# Fitting a minibinder to a phage head-tail adaptor

How can a helical protein cover a surface where hydrophobic side chains sit among polar strand residues and charged loops? It must shield the greasy parts from water without leaving buried polar groups unpaired. A 91-residue minibinder faces this problem on its target, a phage head-tail adaptor from Eubacteriales.

Target sequence: MSIISDMNSIMLQVKEKVKKPSGASGEEWKDVKLIDISIYHTNDMKNTQSVRYNESTNTGITFYKDINKNVNRLKDGDTIYNITKVNTKGRFTTLLLKVVETNG

Starting binder: SPFAGFNIFAVLFILFQMAAAVENPEKYEEMMSKKQRKSFKKFRKWLKKNRKRYDDLFNDEDASDEAYRSFLAEINEKFPDFTEFVVKLLQ

The two are predicted to dock like this:
């Protein structure tokens, strides 16, 4: 039994500006590459019930360093993680993550 | 070692949660026993004095696995009730 998930391959995405022929601006998320990352779900604390509303803070650890919270996010299947903080100093890159919720 | 079954990422998450508890003590203290709160109070004072050691470890590009494990082992020796709380929190 593992306390923390093993590393998984998760898609790193980048926000790219898209310019239409009319000159109108837009933004799209594009896949960059799979990175190996271990994500701990802080909302998995024992006996917690409010998982999807206000307890979606997660942490991640990876060896991958080319991550910028302002232009990158993570995608794992249908789950999107926005990056709220990243530290690339030291041996590991550490991340604070928030799951994107689509409900109201 | 009480951490023999933990991979390096478990050790890192434990250390990260310990620092998070110091930054937001009210939330974590509600889940602690009296014995754990006493241990946590001592840890908070110790970390304030030892914050540079914590930061240097996490900013060191060449830190070995043993460096992280040794730091956590020192914390567990000094603050065993608080360490137990954090480990159980991750289980």
């Amino acid at each position: 039994m593992s306390i923390i998930s093993d590393m998984n391959s998760i898609m790193l995405q980048v926000k790219e500006k898209v310019k239409k022929p009319s000159g109108a601006s837009g933004e799209e998320w594009k896949d960059v590459k799979l990175i190996d990352i271990s994500i701990y779900h802080t909302n998995d604390m024992k006996n917690t019930q409010s998982v999807r509303y206000n307890e979606s803070t997660n942490t991640g650890i990876t060896f991958y360093k080319d991550i910028n919270k302002n232009v990158n996010r993570l995608k794992d299947g249908d789950t999107i993680y926005n990056i709220t903080k990243v530290n690339t100093k030291g041996r590991f890159t550490t991340l604070l993550l928030k799951v994107v919720e689509t409900n109201g | 070692s009480p951490f023999a079954g933990f991979n390096i990422f478990a050790v890192l998450f434990i250390l990260f949660q310990m620092a998070a508890a110091v930054e937001n003590p009210e939330k974590y203290e509600e889940m602690m026993s009296k014995k754990q709160r006493k241990s946590f109070k001592k840890f908070r004072k110790w970390l304030k004095k030892n914050r540079k050691r914590y930061d240097d470890l996490f900013n060191d590009e060449d830190a070995s696995d043993e460096a992280y494990r040794s730091f956590l082992a020192e914390i567990n020796e000094k603050f065993p009730d608080f360490t137990e709380f954090v480990v159980k929190l991750l289980q």

Every structure and outcome here is predicted, not measured. Each step makes substitutions in the incumbent, the best design so far, and is judged against it.

## A63W/L89I

The binder's loop residue A63 hydrogen-bonds through its backbone to target R91, and L89 in helix 5 rests on target M45. Which way, if any, would A63W/L89I move binding?

Sharply downward, the prediction says. No reliable bound arrangement emerges, and neither substitution can be singled out.

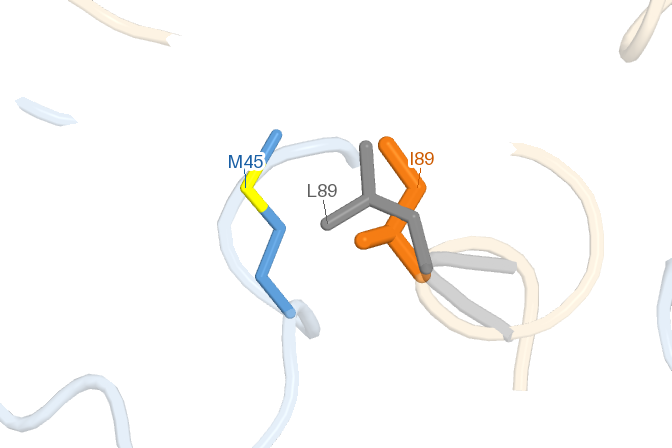
L89I near target M45, overlaid on the earlier pose, with the old side chain gray, the new one orange and target residues blue. These views use one predicted model apiece and draw its polar contacts as dashes; the text goes by what most predictions agree on, which may be fewer bonds.

## A63W/L90A

A63 bonds to target R91, while L90 in helix 5 lies against target Y40. Is A63W/L90A an improvement over the incumbent?

No, it is predicted to be far worse, again without a convincing complex. Suspicion falls on the bulky loop tryptophan shared with the previous step, though it is not tested alone.

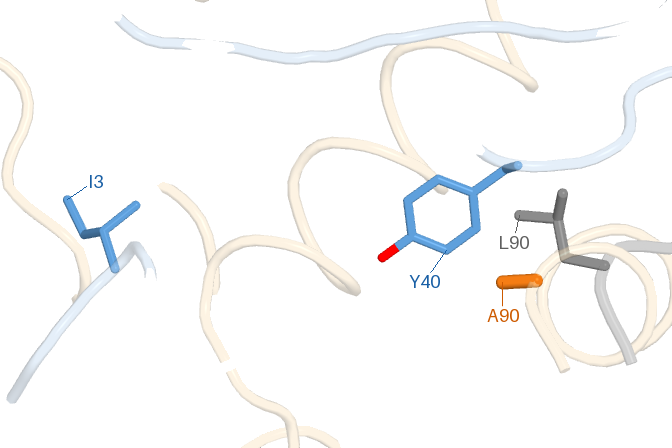
L90A with target I3 and Y40.

## A10L/Y68W

A10 in helix 1 has no steady partner, and Y68 in helix 4 leans on target F92. Does A10L/Y68W compromise recognition?

Yes, predicted recognition suffers badly, and the binder cannot be placed with confidence. Either larger side chain might disturb the fit. The starting design remains the incumbent.

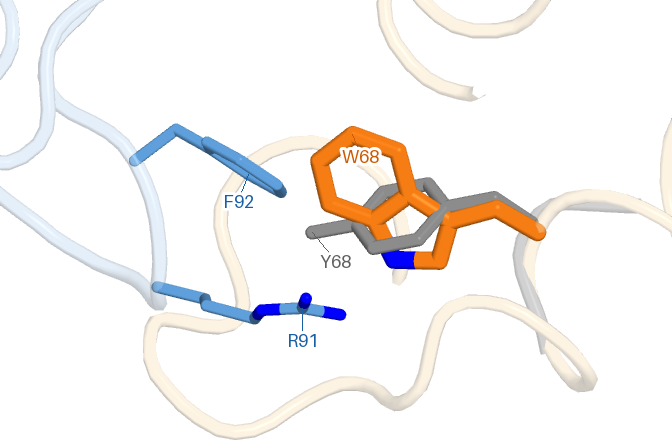
Y68W near target R91 and F92, overlaid on the earlier pose.

## F16V

F16 in helix 1 covers target strand residues T59 and L96. Could F16V weaken the interaction?

Unlikely; it is predicted to strengthen it greatly, and the variant becomes the incumbent. V16 meets target T59 and T94. Binder F13 now reaches target G60, binder A20 touches target L96, and binder E23 forms a salt bridge with target K85. The smaller hydrophobic side chain probably lets the helix settle against the strands.

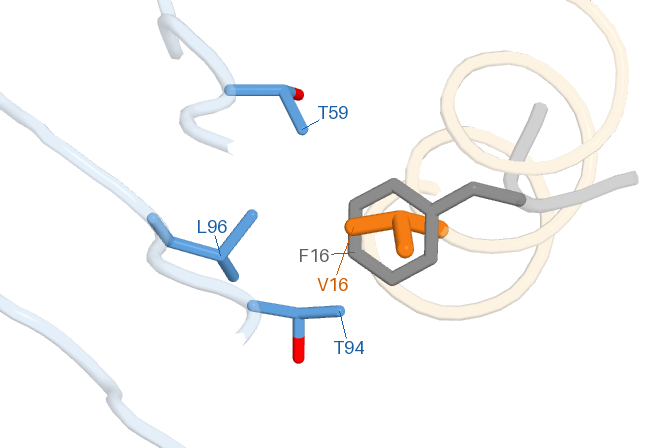
F16V with target T59, T94 and L96.

## S64D

The binder's loop residue S64 only grazes target R91. Is a colleague justified in thinking that S64D binds more poorly?

No, predicted binding is comparable, and the incumbent stays. Binder E61 gains contact with target G90, but D64 still only brushes the arginine, apparently too loosely to profit from its charge.

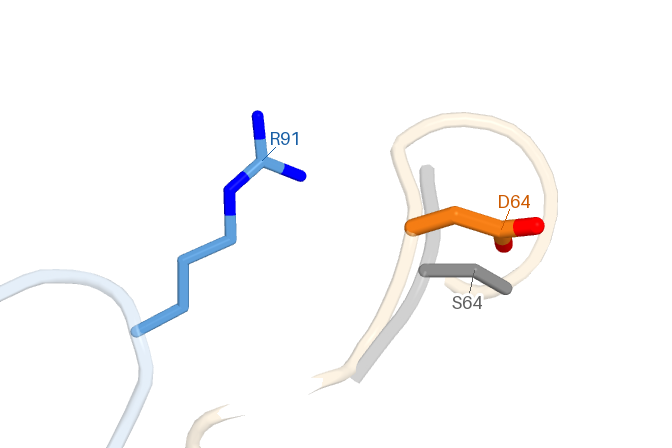
S64D with target R91.

## V16Q

V16 sits on target T59 and T94. In what direction would V16Q move binding?

Downward, by prediction, so valine stays. Q16 keeps both contacts and hydrogen-bonds to the backbone of target L95, but binder A20 leaves target L96. The new bond may not repay the cost of burying a longer, polar side chain.

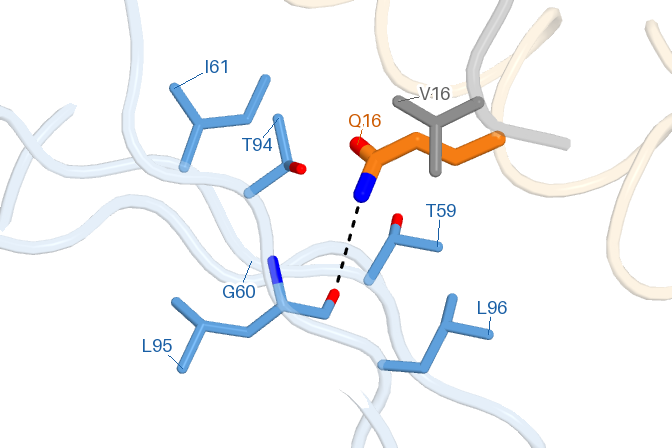
V16Q with target T59, T94, L95 and L96.

## F58L/L90I

F58 in helix 3 contacts target T94 and makes backbone hydrogen bonds to target N87 and G90. L90 both touches and hydrogen-bonds to target Y40. Does F58L/L90I improve on the incumbent?

No, it is a predicted setback. L58 merely skims target N87, G90 and R91, and I90 skims target H41. Binder L89 gains a backbone bond to target N43, but other contacts vanish, including binder Y68 with target F92. Either substitution could be shifting the binder.

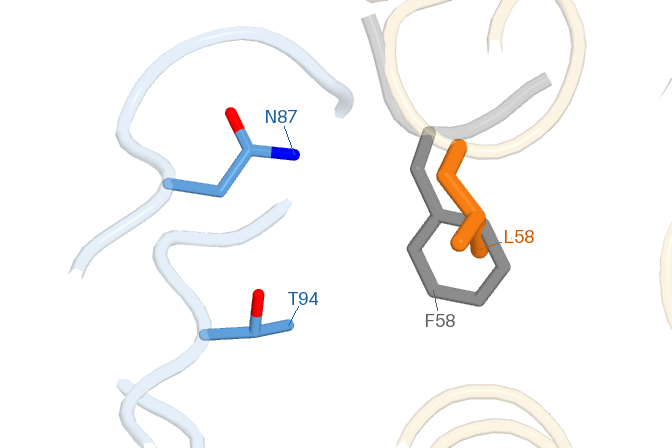
F58L with target N87 and T94.

## N59W/D65E

N59 in helix 3 hydrogen-bonds to target N87 and lies along target K89. D65 in helix 4 forms a salt bridge with target R91. Does N59W/D65E compromise recognition?

Yes, severely in the prediction, which yields no dependable complex. Tryptophan lacks asparagine's compact amide, and glutamate holds its charge farther out, so either could spoil these polar pairings.

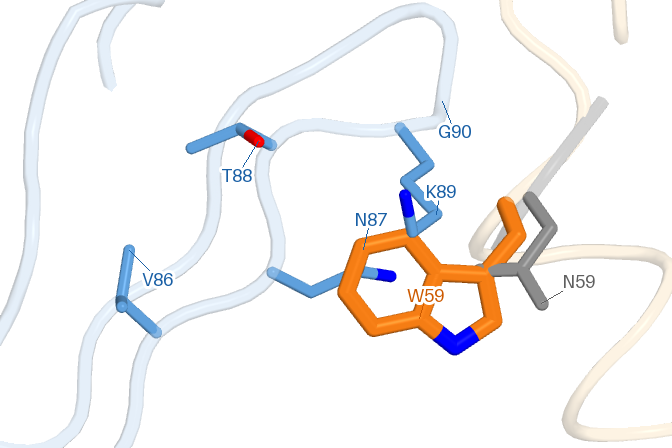
N59W near target N87, K89 and G90, overlaid on the earlier pose.

## A10I/Q91Y

A10 still lacks a steady contact, and the binder's terminal Q91 makes a backbone hydrogen bond to target Y40. Could A10I/Q91Y weaken the interaction?

Unlikely; stronger binding is expected, and both substitutions carry forward. I10 lightly touches target Y40, and Y91 grazes target N43. Binder L89 gains a backbone bond to target N43, while several contacts lapse, including the salt bridge to target K85. These mixed changes do not explain the gain.

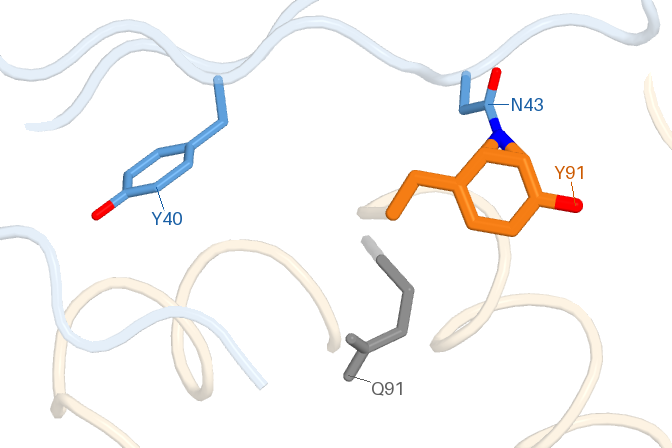
Q91Y with target Y40 and N43.

## F58M

F58 rests on target T94, its backbone bonded to target N87 and G90. Is it true, as a colleague suspects, that F58M binds more poorly?

No, computed binding is comparable, and the incumbent is kept. M58 only brushes target N87, K89, G90 and T94. The firmer contacts therefore seem dispensable, and their loss alone probably does not explain F58L/L90I.

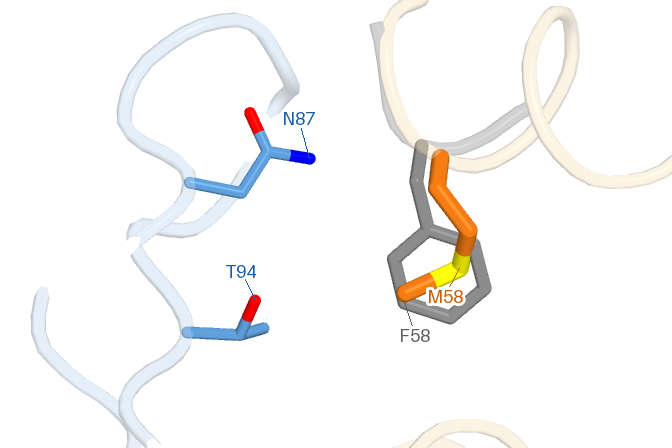
F58M with target N87 and T94.

## F13A/Y91Q

F13 in helix 1 spans target Y40, T42 and T59, while Y91 hardly reaches target N43. Which way would F13A/Y91Q move binding?

Upward, the prediction says, making this the incumbent. A13 still contacts target Y40 and T59, and the restored Q91 makes a backbone hydrogen bond to target N43. Less bulk may again suit helix 1, but the two effects are not separated.

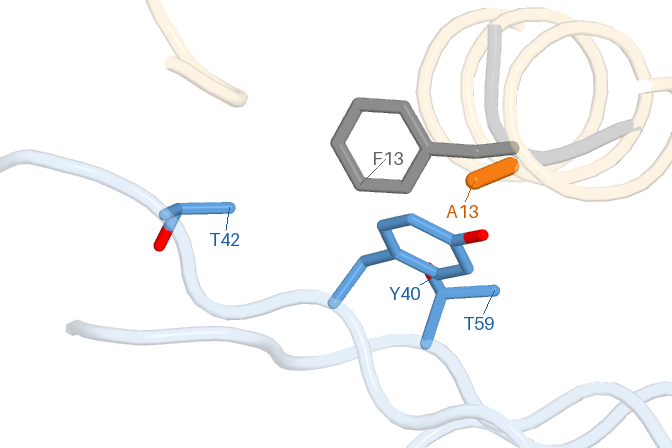
F13A with target Y40, T42 and T59.

## A20I/L89Y

A20 in helix 1 touches target L96. L89 nestles against target T42 and M45 and shares a backbone bond with target N43. Is A20I/L89Y an improvement?

No, predicted binding falls steeply. I20 keeps target L96, and Y89 touches and hydrogen-bonds to target T42 but gives up the other two partners. Binder A13 loses target T59, and binder V16 loses target T94 and L96. Extra bulk at either position may lift helix 1 off the strands.

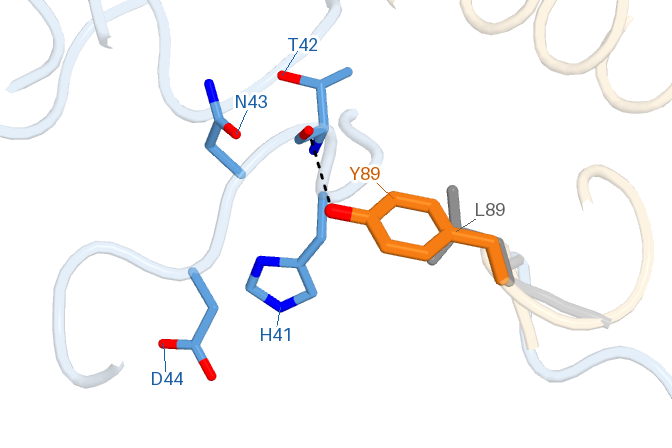
L89Y near target H41, T42, N43 and D44, with the old binder overlaid on the new pose.

## I10G

In the incumbent, I10 lies against target Y40. Does I10G compromise recognition?

No, modelled recognition is about the same, and isoleucine stays. G10 makes a backbone hydrogen bond to target Y40, while binder F6 and N7 reach target S2 and S5, respectively. These contacts may offset the missing side chain.

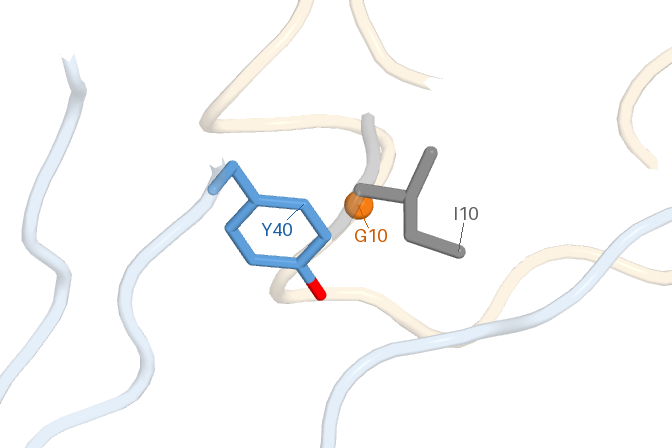
I10G with target Y40.

## I10W

I10W replaces the same isoleucine, beside target Y40, with a large aromatic residue. Could it weaken the interaction?

Unlikely; binding is expected to stay similar, leaving the incumbent in place. W10 also rests on target Y40. Such tolerance of size points toward Y68W as the trouble in A10L/Y68W, although that step uses a different background.

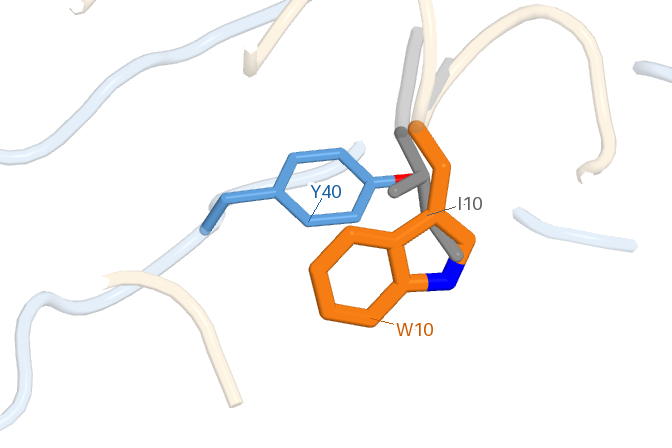
I10W with target Y40.

## F9Y

F9 in helix 1 sits among target D6, M7, Y40, I61 and F92. A colleague thinks F9Y binds more poorly; is that so?

No, predicted binding is comparable, and phenylalanine is retained. Y9 keeps those neighbors and adds target F63, suggesting that the ring does the work and the hydroxyl is merely accommodated.

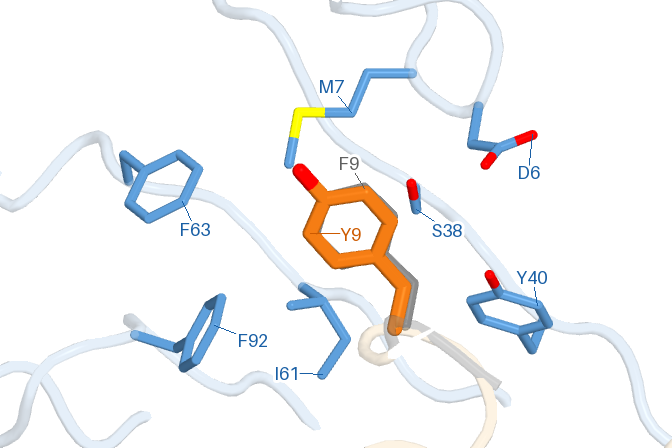
F9Y with target D6, M7, Y40, I61, F63 and F92.

## I8A/L12F

In helix 1, I8 touches target F92, and L12 touches target I61 and F92. In what direction would I8A/L12F move binding?

Far downward in the prediction, with no trustworthy placement of the binder. Alanine may uncover the hydrophobic patch, or phenylalanine may crowd it.

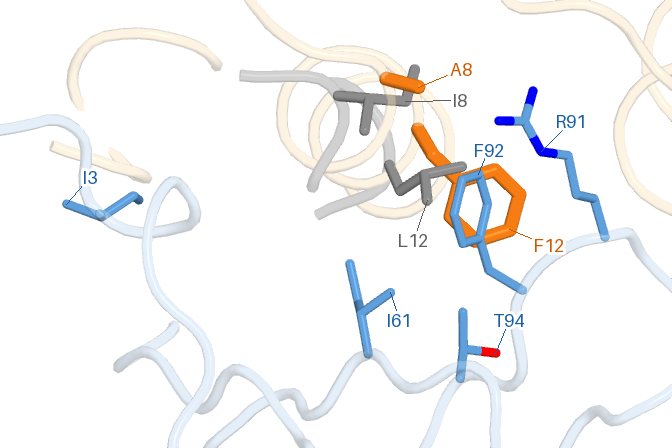
I8A/L12F with target I3, I61, R91, F92 and T94.

## E30H/F58M

E30 in helix 2 forms a salt bridge with target K46, and F58 engages target N87, G90 and T94. Is E30H/F58M an improvement?

No, it is predicted to be on par and is not adopted. H30 makes a backbone hydrogen bond to target K46, while M58 again makes only glancing contacts. The salt bridge appears replaceable.

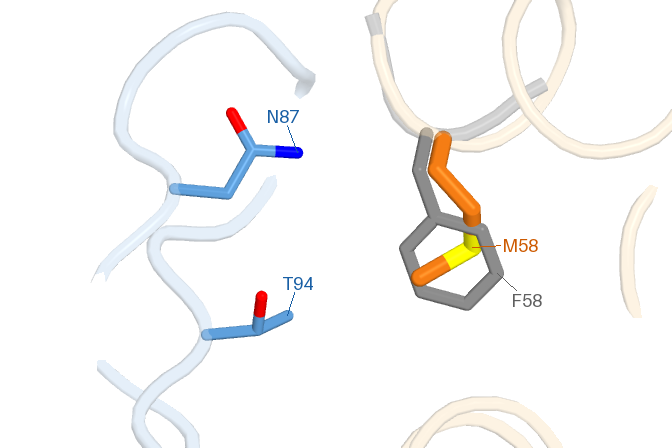
F58M with target N87 and T94.

## What this target wants from a binder

The best design overall carries A10I/F13A/F16V and is predicted to bind far better than the start, in a confidently modelled complex.

Final binder: SPFAGFNIFIVLAILVQMAAAVENPEKYEEMMSKKQRKSFKKFRKWLKKNRKRYDDLFNDEDASDEAYRSFLAEINEKFPDFTEFVVKLLQ

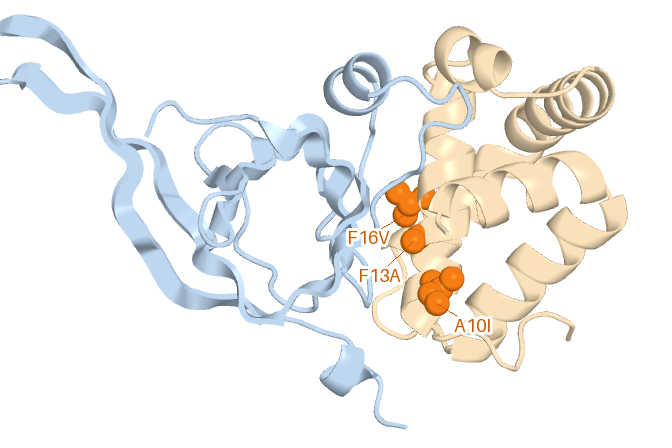
The final complex, with the target pale blue, the binder pale orange and the side chains of A10I/F13A/F16V as orange spheres.

The predictions favor a helix 1 with larger hydrophobic side chains at one end and compact ones farther along. Binder I8, L12 and an aromatic ring at position 9 cover the patch around target I61 and F92. Binder A13, V16 and A20 lie over the strands bearing target T59, T94 and L96. Valine at 16 has the clearest support, outranking both phenylalanine and glutamine in single substitutions.

Around this core, the predictions favor keeping binder N59, A63 and D65 for polar contacts with target N87 and R91, binder Y68 against target F92, and binder L89 against target M45. This evidence, like that for binder positions 8, 12, 13 and 20, comes from paired substitutions.

Binder position 10 tolerates very different sizes, 58 accepts methionine, and 30 appears not to need its charge. The predictions argue against a large or polar residue at binder position 16 and, less certainly, against added bulk at 12, 13, 20, 59, 63, 68 and 89.